Mutations in a minibinder against a Thermoprotei acylphosphatase

The binder covered a patch of the Thermoprotei acylphosphatase where a glycine-rich loop, its backbone open to hydrogen bonding, led into a helix bearing tyrosine, tryptophan and arginine side chains. Nearby isoleucines and a valine added nonpolar surface. All structures and outcomes reported here were computed with a structural model and, though plausible, have not been checked by measurement.

Target sequence: MKRVVIRLYGIVQGVGMRYYVWREARKLGLRGYVRNLDDGSVEVVAEGDEGAIEDLISRVRDEGPGFITDVKVVYEDFKGDFKDFKILH

Starting design, a minibinder of 67 residues: EEEEFSVAAVDRKTGEVLDYEKLTLRDDLDEIVRRFFERFPGIDFKAFVIDGPFEPKHVVEARFFLR

The two are predicted to dock like this:
């Protein structure tokens, strides 16, 4: 079990990115959230299997909506804070 | 309370929006896309999910991404 904080930059808001991430994260059994940030980026916090986290990142890069110019990924210690995967406002 | 999205079918060649539907977290996106395929047989389109209800600005953005 791992925890990751992912930041997506580019044309990533308004293009269904939060819906895409939410759907793929649920398929992969991940828990956490996705939200739009005020600077135009998208934040994803996910907990679960490390392989599933890597799959999520790959799906977002390869098949996700919008146009990503940069992805920042920070792994953290697992906390167990989440019961599901949610879209936040 | 529930986040609202839209899914739009956009002609890859022209950038024109062929149709759109409301999409909530309870809807089945695969079924909506399947209905688009049935409605537009032989048309090369791409389905987009967009935040919120469909608005004219989304037509402009769709054209940028199709080029």
């Amino acid at each position: 079990m791992k925890r990751v904080v992912i930041r997506l930059y580019g044309i990533v808001q308004g293009v269904g990115m939060r819906y895409y991430v939410w759907r793929e994260a649920r398929k992969l059994g991940l828990r956490g959230y996705v939200r739009n940030l005020d600077d135009g980026s998208v934040e994803v916090v996910a907990e679960g299997d490390e392989g599933a986290i890597e799959d999520l990142i790959s799906r977002v890069r390869d098949e996700g909506p919008g146009f990503i110019t940069d992805v920042k990924v920070v792994y953290e210690d697992f906390k167990g804070d989440f019961k599901d995967f949610k879209i936040l406002h | 309370e529930e986040e609202e999205f839209s899914v739009a079918a956009v002609d890859r060649k022209t950038g024109e929006v062929l149709d759109y539907e409301k999409l909530t977290l309870r809807d089945d996106l695969d079924e909506i896309v399947r209905r688009f395929f049935e409605r537009f047989p032989g048309i090369d389109f791409k389905a987009f999910v967009i935040d919120g209800p469909f608005e004219p600005k989304h037509v402009v953005e769709a054209r940028f991404f199709l080029r």

Each trial was made from the best design so far and compared with it, and mutations were carried forward only if they improved on it.

1. The predicted effect of L23K/I50V was negative. Binder Leu23, on the second strand, had rested against target Tyr19, while Ile50, on the third, only grazed the target loop from Gly14 to Gly16. The variant could not be placed reliably. A charged lysine may have been a poor partner for the tyrosine ring, but neither mutation was tested alone.

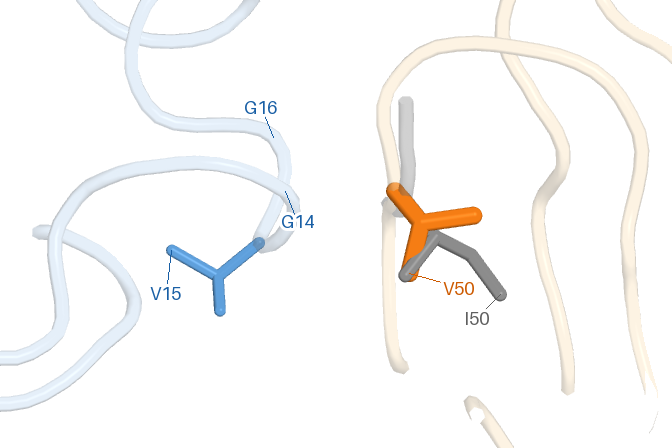
I50V laid onto the earlier pose, with the old side chain gray, the new one orange and target Gly14, Val15 and Gly16 blue. These views use one predicted model apiece and draw its polar contacts as dashes; the description keeps to bonds found in a majority of the models.

2. V49H/D51Y was strongly disfavored by the calculation. On the binder's third strand, Val49 had touched target Tyr19 and shared a backbone hydrogen bond with Gly16. Binder Asp51 had hydrogen-bonded to the backbone of target Gly14 and Gly16 and formed a salt bridge with Arg18. No dependable pose emerged, perhaps because the rings crowded the loop and the negative charge was gone.

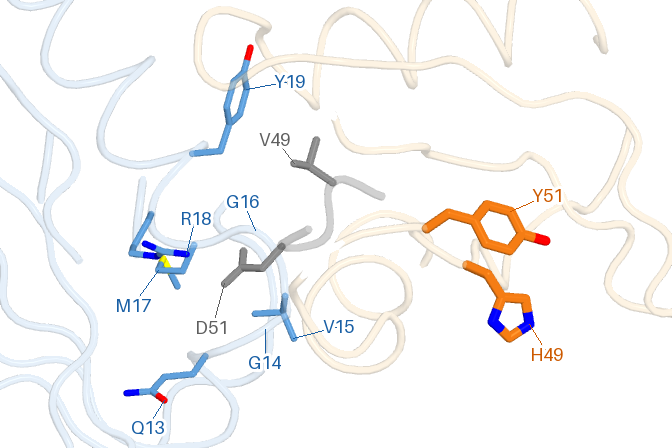
V49H/D51Y laid onto the earlier pose, beside target Gln13 through Tyr19.

3. F65N left predicted affinity about the same. Phe65, on the binder's second helix, had lain against target Ile11, Val15 and Gly66, whereas the small, polar asparagine made no lasting contact. That packing apparently contributed little in this design.

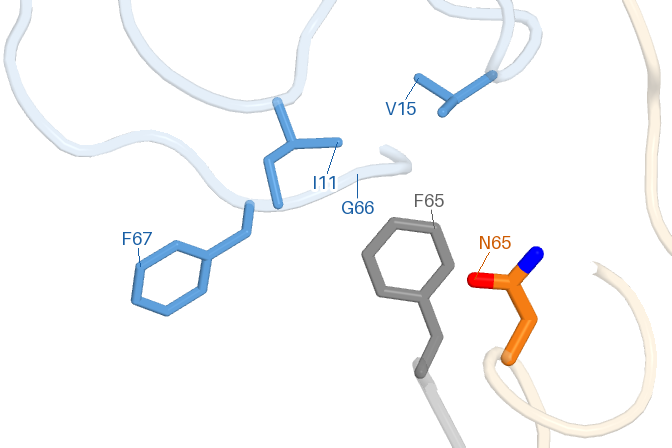
F65N with target Ile11, Val15, Gly66 and Phe67.

4. F65M was computed to be neutral. Methionine kept the contact with target Gly66 but gave up Ile11 and Val15, again suggesting that this position did not need an aromatic ring. The binder retained Phe65.

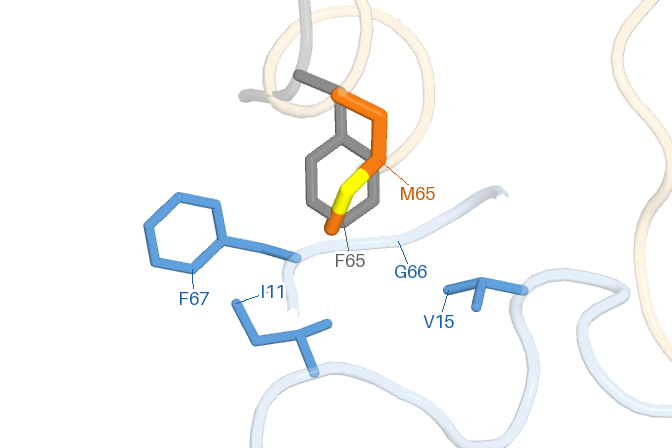
F65M with target Ile11, Val15, Gly66 and Phe67.

5. With L25G/I50V, predicted affinity fell. Leu25, in a binder loop, had nestled among target Tyr19, Trp22 and Ile87, and the variant's position was uncertain. Glycine has no side chain to cover that hydrophobic patch and can loosen a loop, though I50V may have shared in the loss.

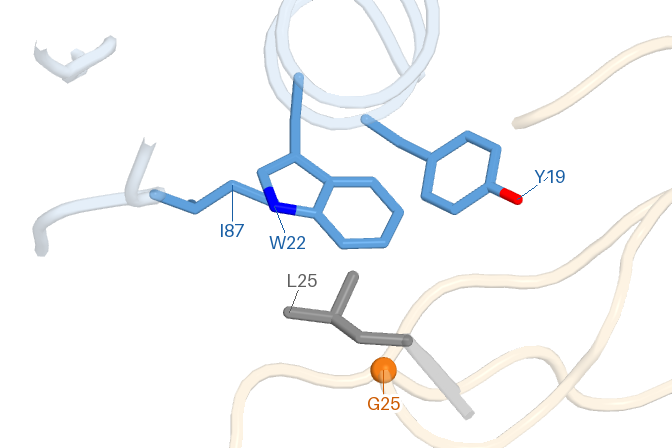
L25G with target Tyr19, Trp22 and Ile87.

6. D30S was computed to be unfavorable. Asp30, on the binder's first helix, had formed a salt bridge with target Arg23. The model gave no trustworthy placement afterward, but a neutral serine cannot supply that charge pairing, which probably explained the drop.

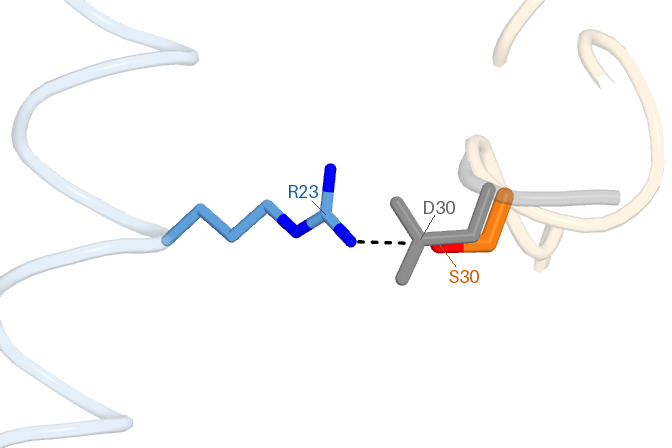
D30S with target Arg23.

7. L23W/D51K had a strongly negative predicted effect. Binder Leu23 had contacted target Tyr19, and Asp51 had engaged the target's loop backbone and Arg18. New contacts could not be assigned. Lysine would bring a positive charge toward the arginine, and tryptophan might crowd the tyrosine, but their effects were not separated.

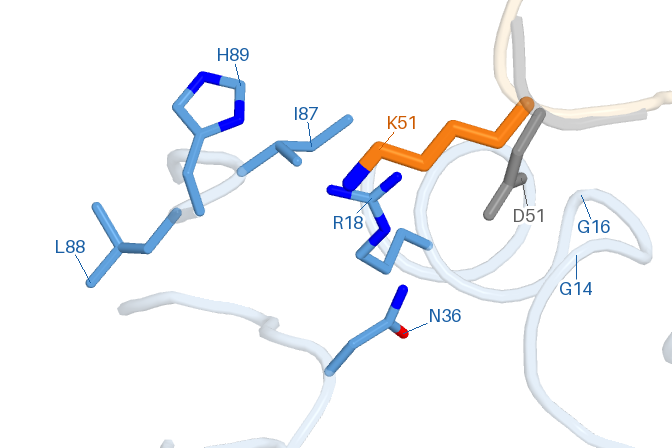
D51K laid onto the earlier pose, near target Gly14, Gly16, Arg18 and Asn36.

8. E3Y/L25F was disfavored by the calculation. Glu3, in a binder loop, had made a salt bridge with target Arg18 and a hydrogen bond to His89, and the variant had no clear binding mode. Tyrosine removed the charge, while phenylalanine may have been too bulky for leucine's place by target Tyr19, Trp22 and Ile87.

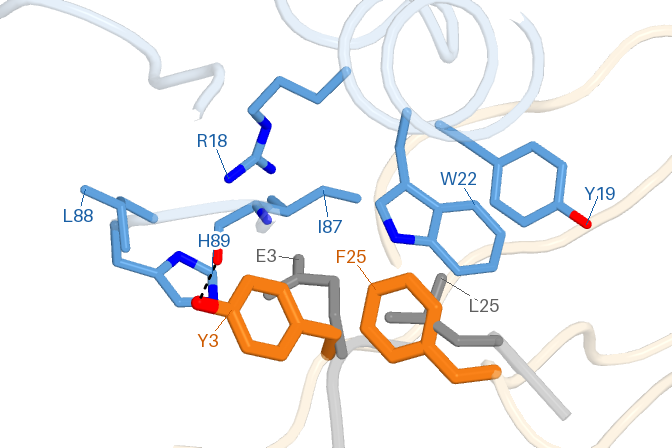
E3Y/L25F with target Arg18, Tyr19, Trp22, Ile87 and His89.

9. E3N/F5R lowered predicted affinity. Phe5, on the binder's first strand, had pressed against target Tyr19 and Ile87. The new arrangement was unresolved, but plausible costs included placing arginine on that nonpolar surface and losing the acid that had paired with target Arg18.

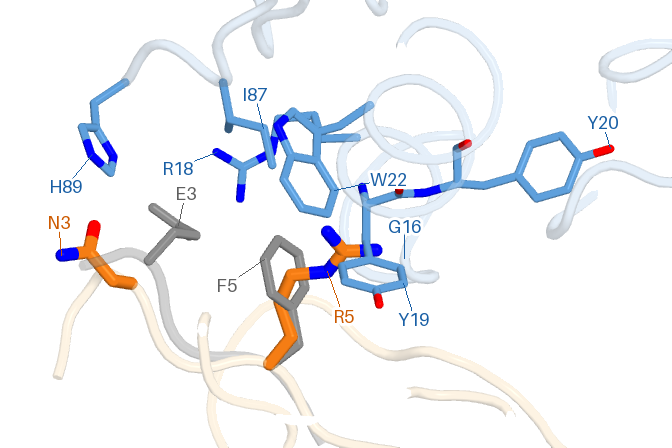
E3N/F5R laid onto the earlier pose, near target Arg18, Tyr19, Ile87 and His89.

10. For E3D/V49F, the predicted effect was negative. No reliable complex was available to show why. Aspartate kept the charge of binder Glu3 but had less reach toward target Arg18, and phenylalanine may have overfilled the space that Val49 had occupied against target Gly16 and Tyr19.

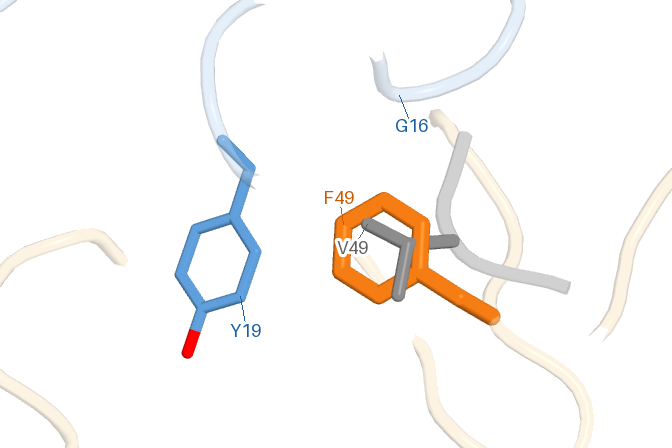
V49F with target Gly16 and Tyr19.

11. L29M/D30E was computed to be unfavorable. On the binder's first helix, Leu29 had leaned on target Tyr19 and Arg23, beside the salt bridge made by Asp30. Both replacements preserved chemical character, yet the pose became uncertain, suggesting that side-chain length or shape mattered at one or both positions.

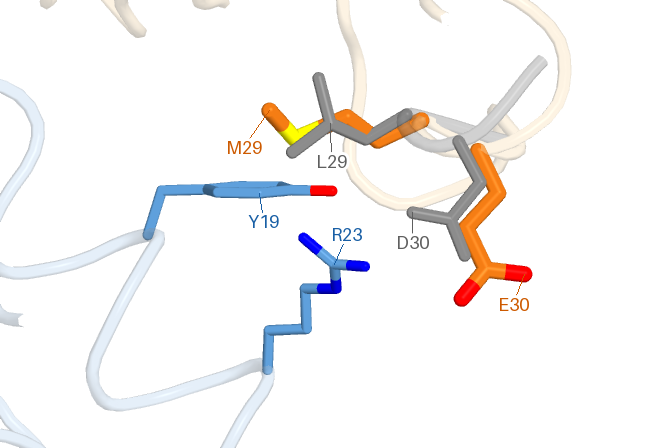
L29M/D30E with target Tyr19 and Arg23.

12. With F5L, predicted affinity fell sharply. Binder Phe5 had packed against target Tyr19 and Ile87, and the leucine variant could not be positioned with confidence. Since leucine is also hydrophobic, the site seemed to depend on the size or flat aromatic face of phenylalanine.

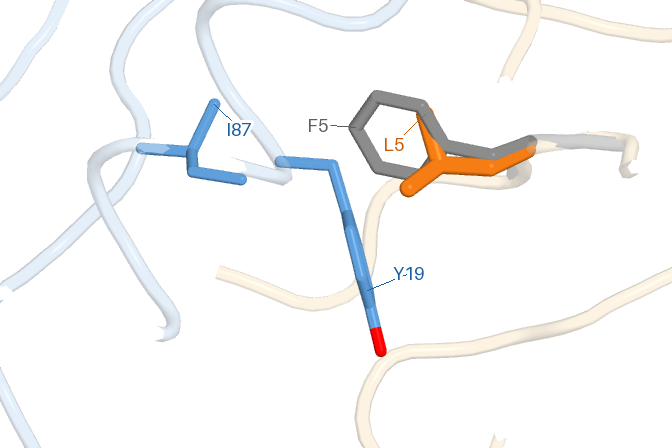
F5L laid onto the earlier pose, beside target Tyr19 and Ile87.

13. I50F was strongly favored by the calculation. Like isoleucine before it, phenylalanine on the binder's third strand only brushed target Gly14, Val15 and Gly16, so the contacts did not explain the gain. The larger ring may have steadied the binder around Val49 and Asp51. This variant became the best design so far.

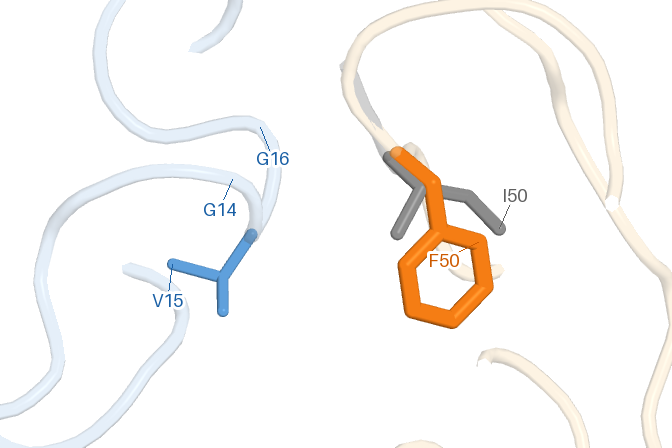
I50F with target Gly14, Val15 and Gly16.

14. E3W/L25V was computed to be highly unfavorable. Binder Glu3 had still paired with target Arg18, and Leu25 had covered target Tyr19, Trp22 and Ile87. The model settled on no convincing arrangement. Tryptophan could not replace the salt bridge, and the shorter valine may have left the hydrophobic patch underfilled.

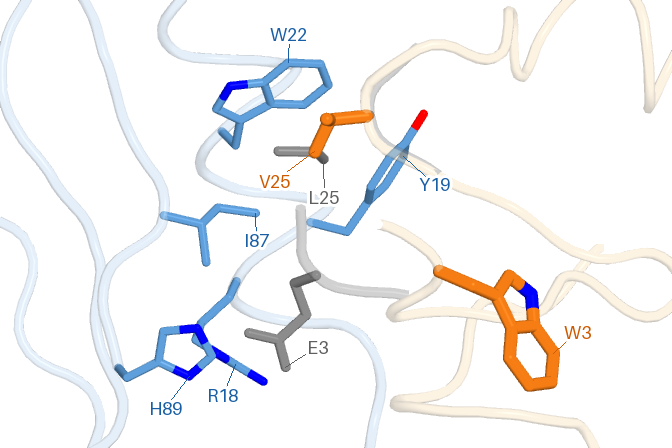
E3W/L25V laid onto the earlier pose, near target Arg18, Tyr19, Trp22 and Ile87.

15. E3N/F64A had a negative predicted effect. Binder Asn3 lost the salt bridge to target Arg18 and found no stable partner. Position 64, on the binder's second helix, had no persistent target contact before or after. The cost could have come from the lost charge, from poorer packing within the binder, or both.

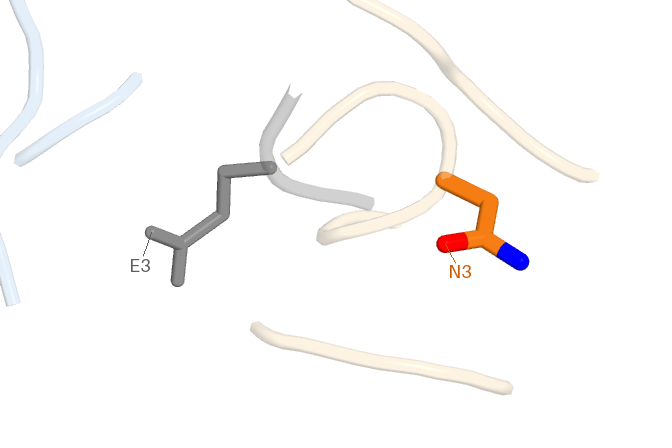
E3N with the old binder laid onto the new pose and no target residue close enough to draw.

16. E1L made no appreciable difference to predicted affinity. Glu1, at the binder's N terminus, had hydrogen-bonded to target His89, and leucine held no regular contact. A bond from a chain end, often mobile and exposed to water, was probably worth little. The mutation was not kept.

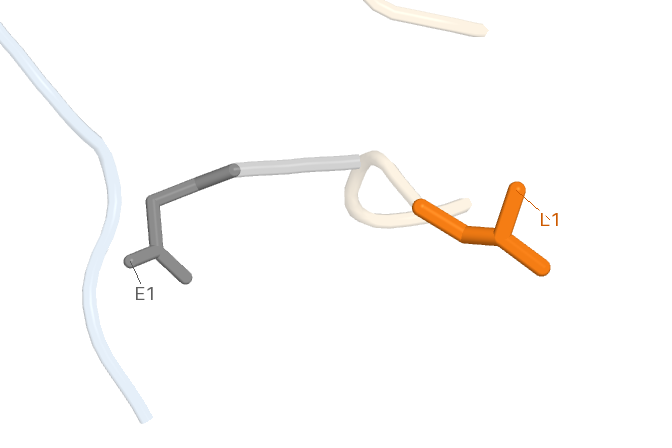
E1L with the old binder laid onto the new pose and no target residue within drawing range.

17. With E3M/V49A, predicted affinity dropped steeply. In the best design so far, Glu3 had paired with target Arg18 and Val49 had sat against target Tyr19. The variant's contacts remained undetermined. Methionine lacked the charge and alanine offered less nonpolar surface, so either could have contributed.

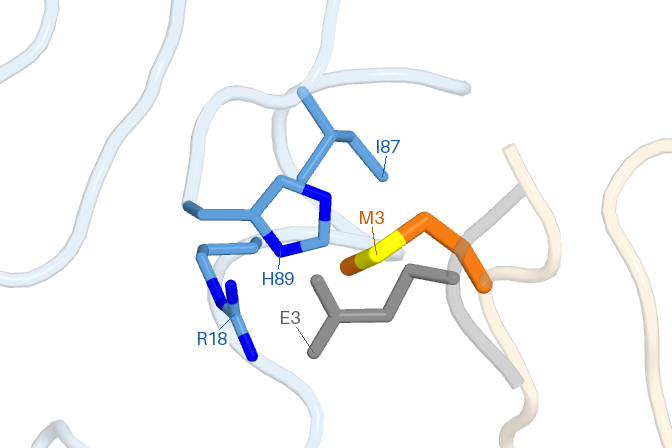
E3M with target Arg18, Ile87 and His89.

18. E61L raised predicted affinity. Glu61, on the binder's second helix, had only skimmed target Gly14. Leucine lightly touched Val15 as well, and binder Phe65 gained packing against target Ile11 and Phe67. A nonpolar side chain probably suited this uncharged stretch better than a carboxylate, which is costly to withdraw from water. E61L was carried forward with I50F.

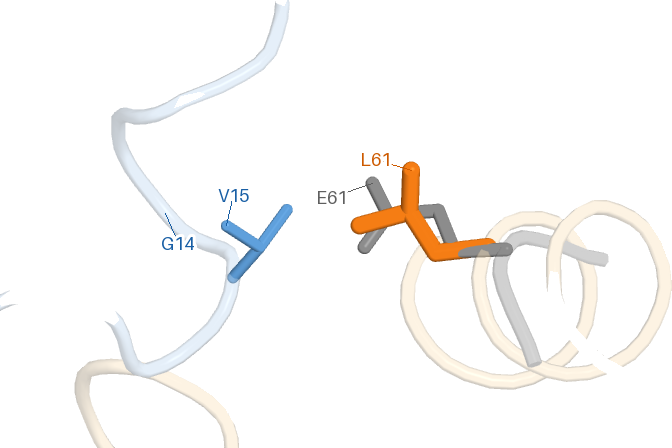
E61L with target Gly14 and Val15.

19. The predicted effect of F37R/F65L was positive. Position 37, on the binder's first helix, made no sustained target contact with either side chain. Binder Leu65 kept target Gly66 but lost Ile11 and Phe67. Elsewhere, binder Val49 regained its packing and backbone hydrogen bond with target Gly16, and binder Asp51 gained a bond between its backbone and that of target Gly14. The third strand may have seated more closely, though neither mutation could be credited alone. Both were kept.

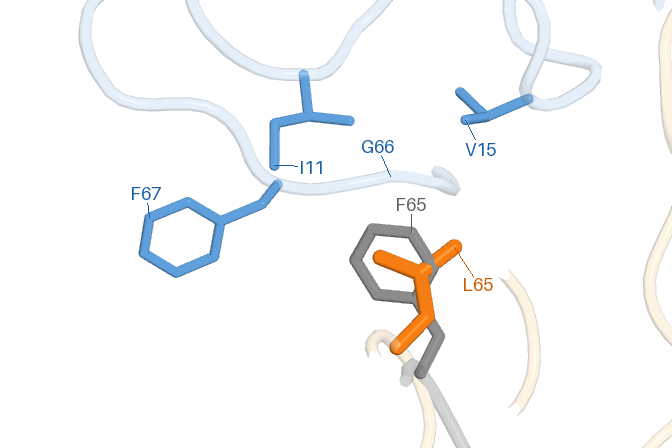
F65L with target Ile11, Val15, Gly66 and Phe67.

The best design overall carried F37R/I50F/E61L/F65L. The calculation strongly favored it over the start, and its interface was modelled with confidence.

Final sequence: EEEEFSVAAVDRKTGEVLDYEKLTLRDDLDEIVRRFRERFPGIDFKAFVFDGPFEPKHVVLARFLLR

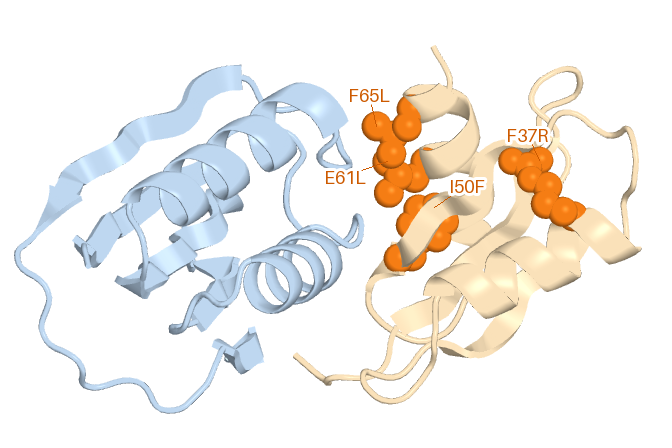
The final complex, with the target pale blue, the binder pale orange and the side chains of F37R/I50F/E61L/F65L as orange spheres.

For this target, the predictions favored a closely fitted hydrophobic cluster around its Tyr19, built from binder Phe5, Leu23, Leu25, Leu29 and Val49 and extending to target Trp22 and Ile87. They also favored acids facing the target's arginines, with binder Asp30 at Arg23 and binder Asp51 at Arg18. Single mutations supported Phe5 and Asp30 directly, while evidence for the rest came from paired changes. Binder Glu3 also seemed worth keeping, although it was absent from the final contacts.

Along the target's glycine-rich loop, the favored binder offered backbone hydrogen bonds from Val49 and Asp51, with phenylalanine between them at position 50. Its second helix presented nonpolar side chains, with Leu61, Phe64 and Leu65 meeting target Val15, Ile11 and Gly66 respectively, though position 65 tolerated varied chemistry. The predictions argued against variants that removed or reversed the charges facing the arginines, put charge into the hydrophobic cluster, or changed the size of its side chains in either direction.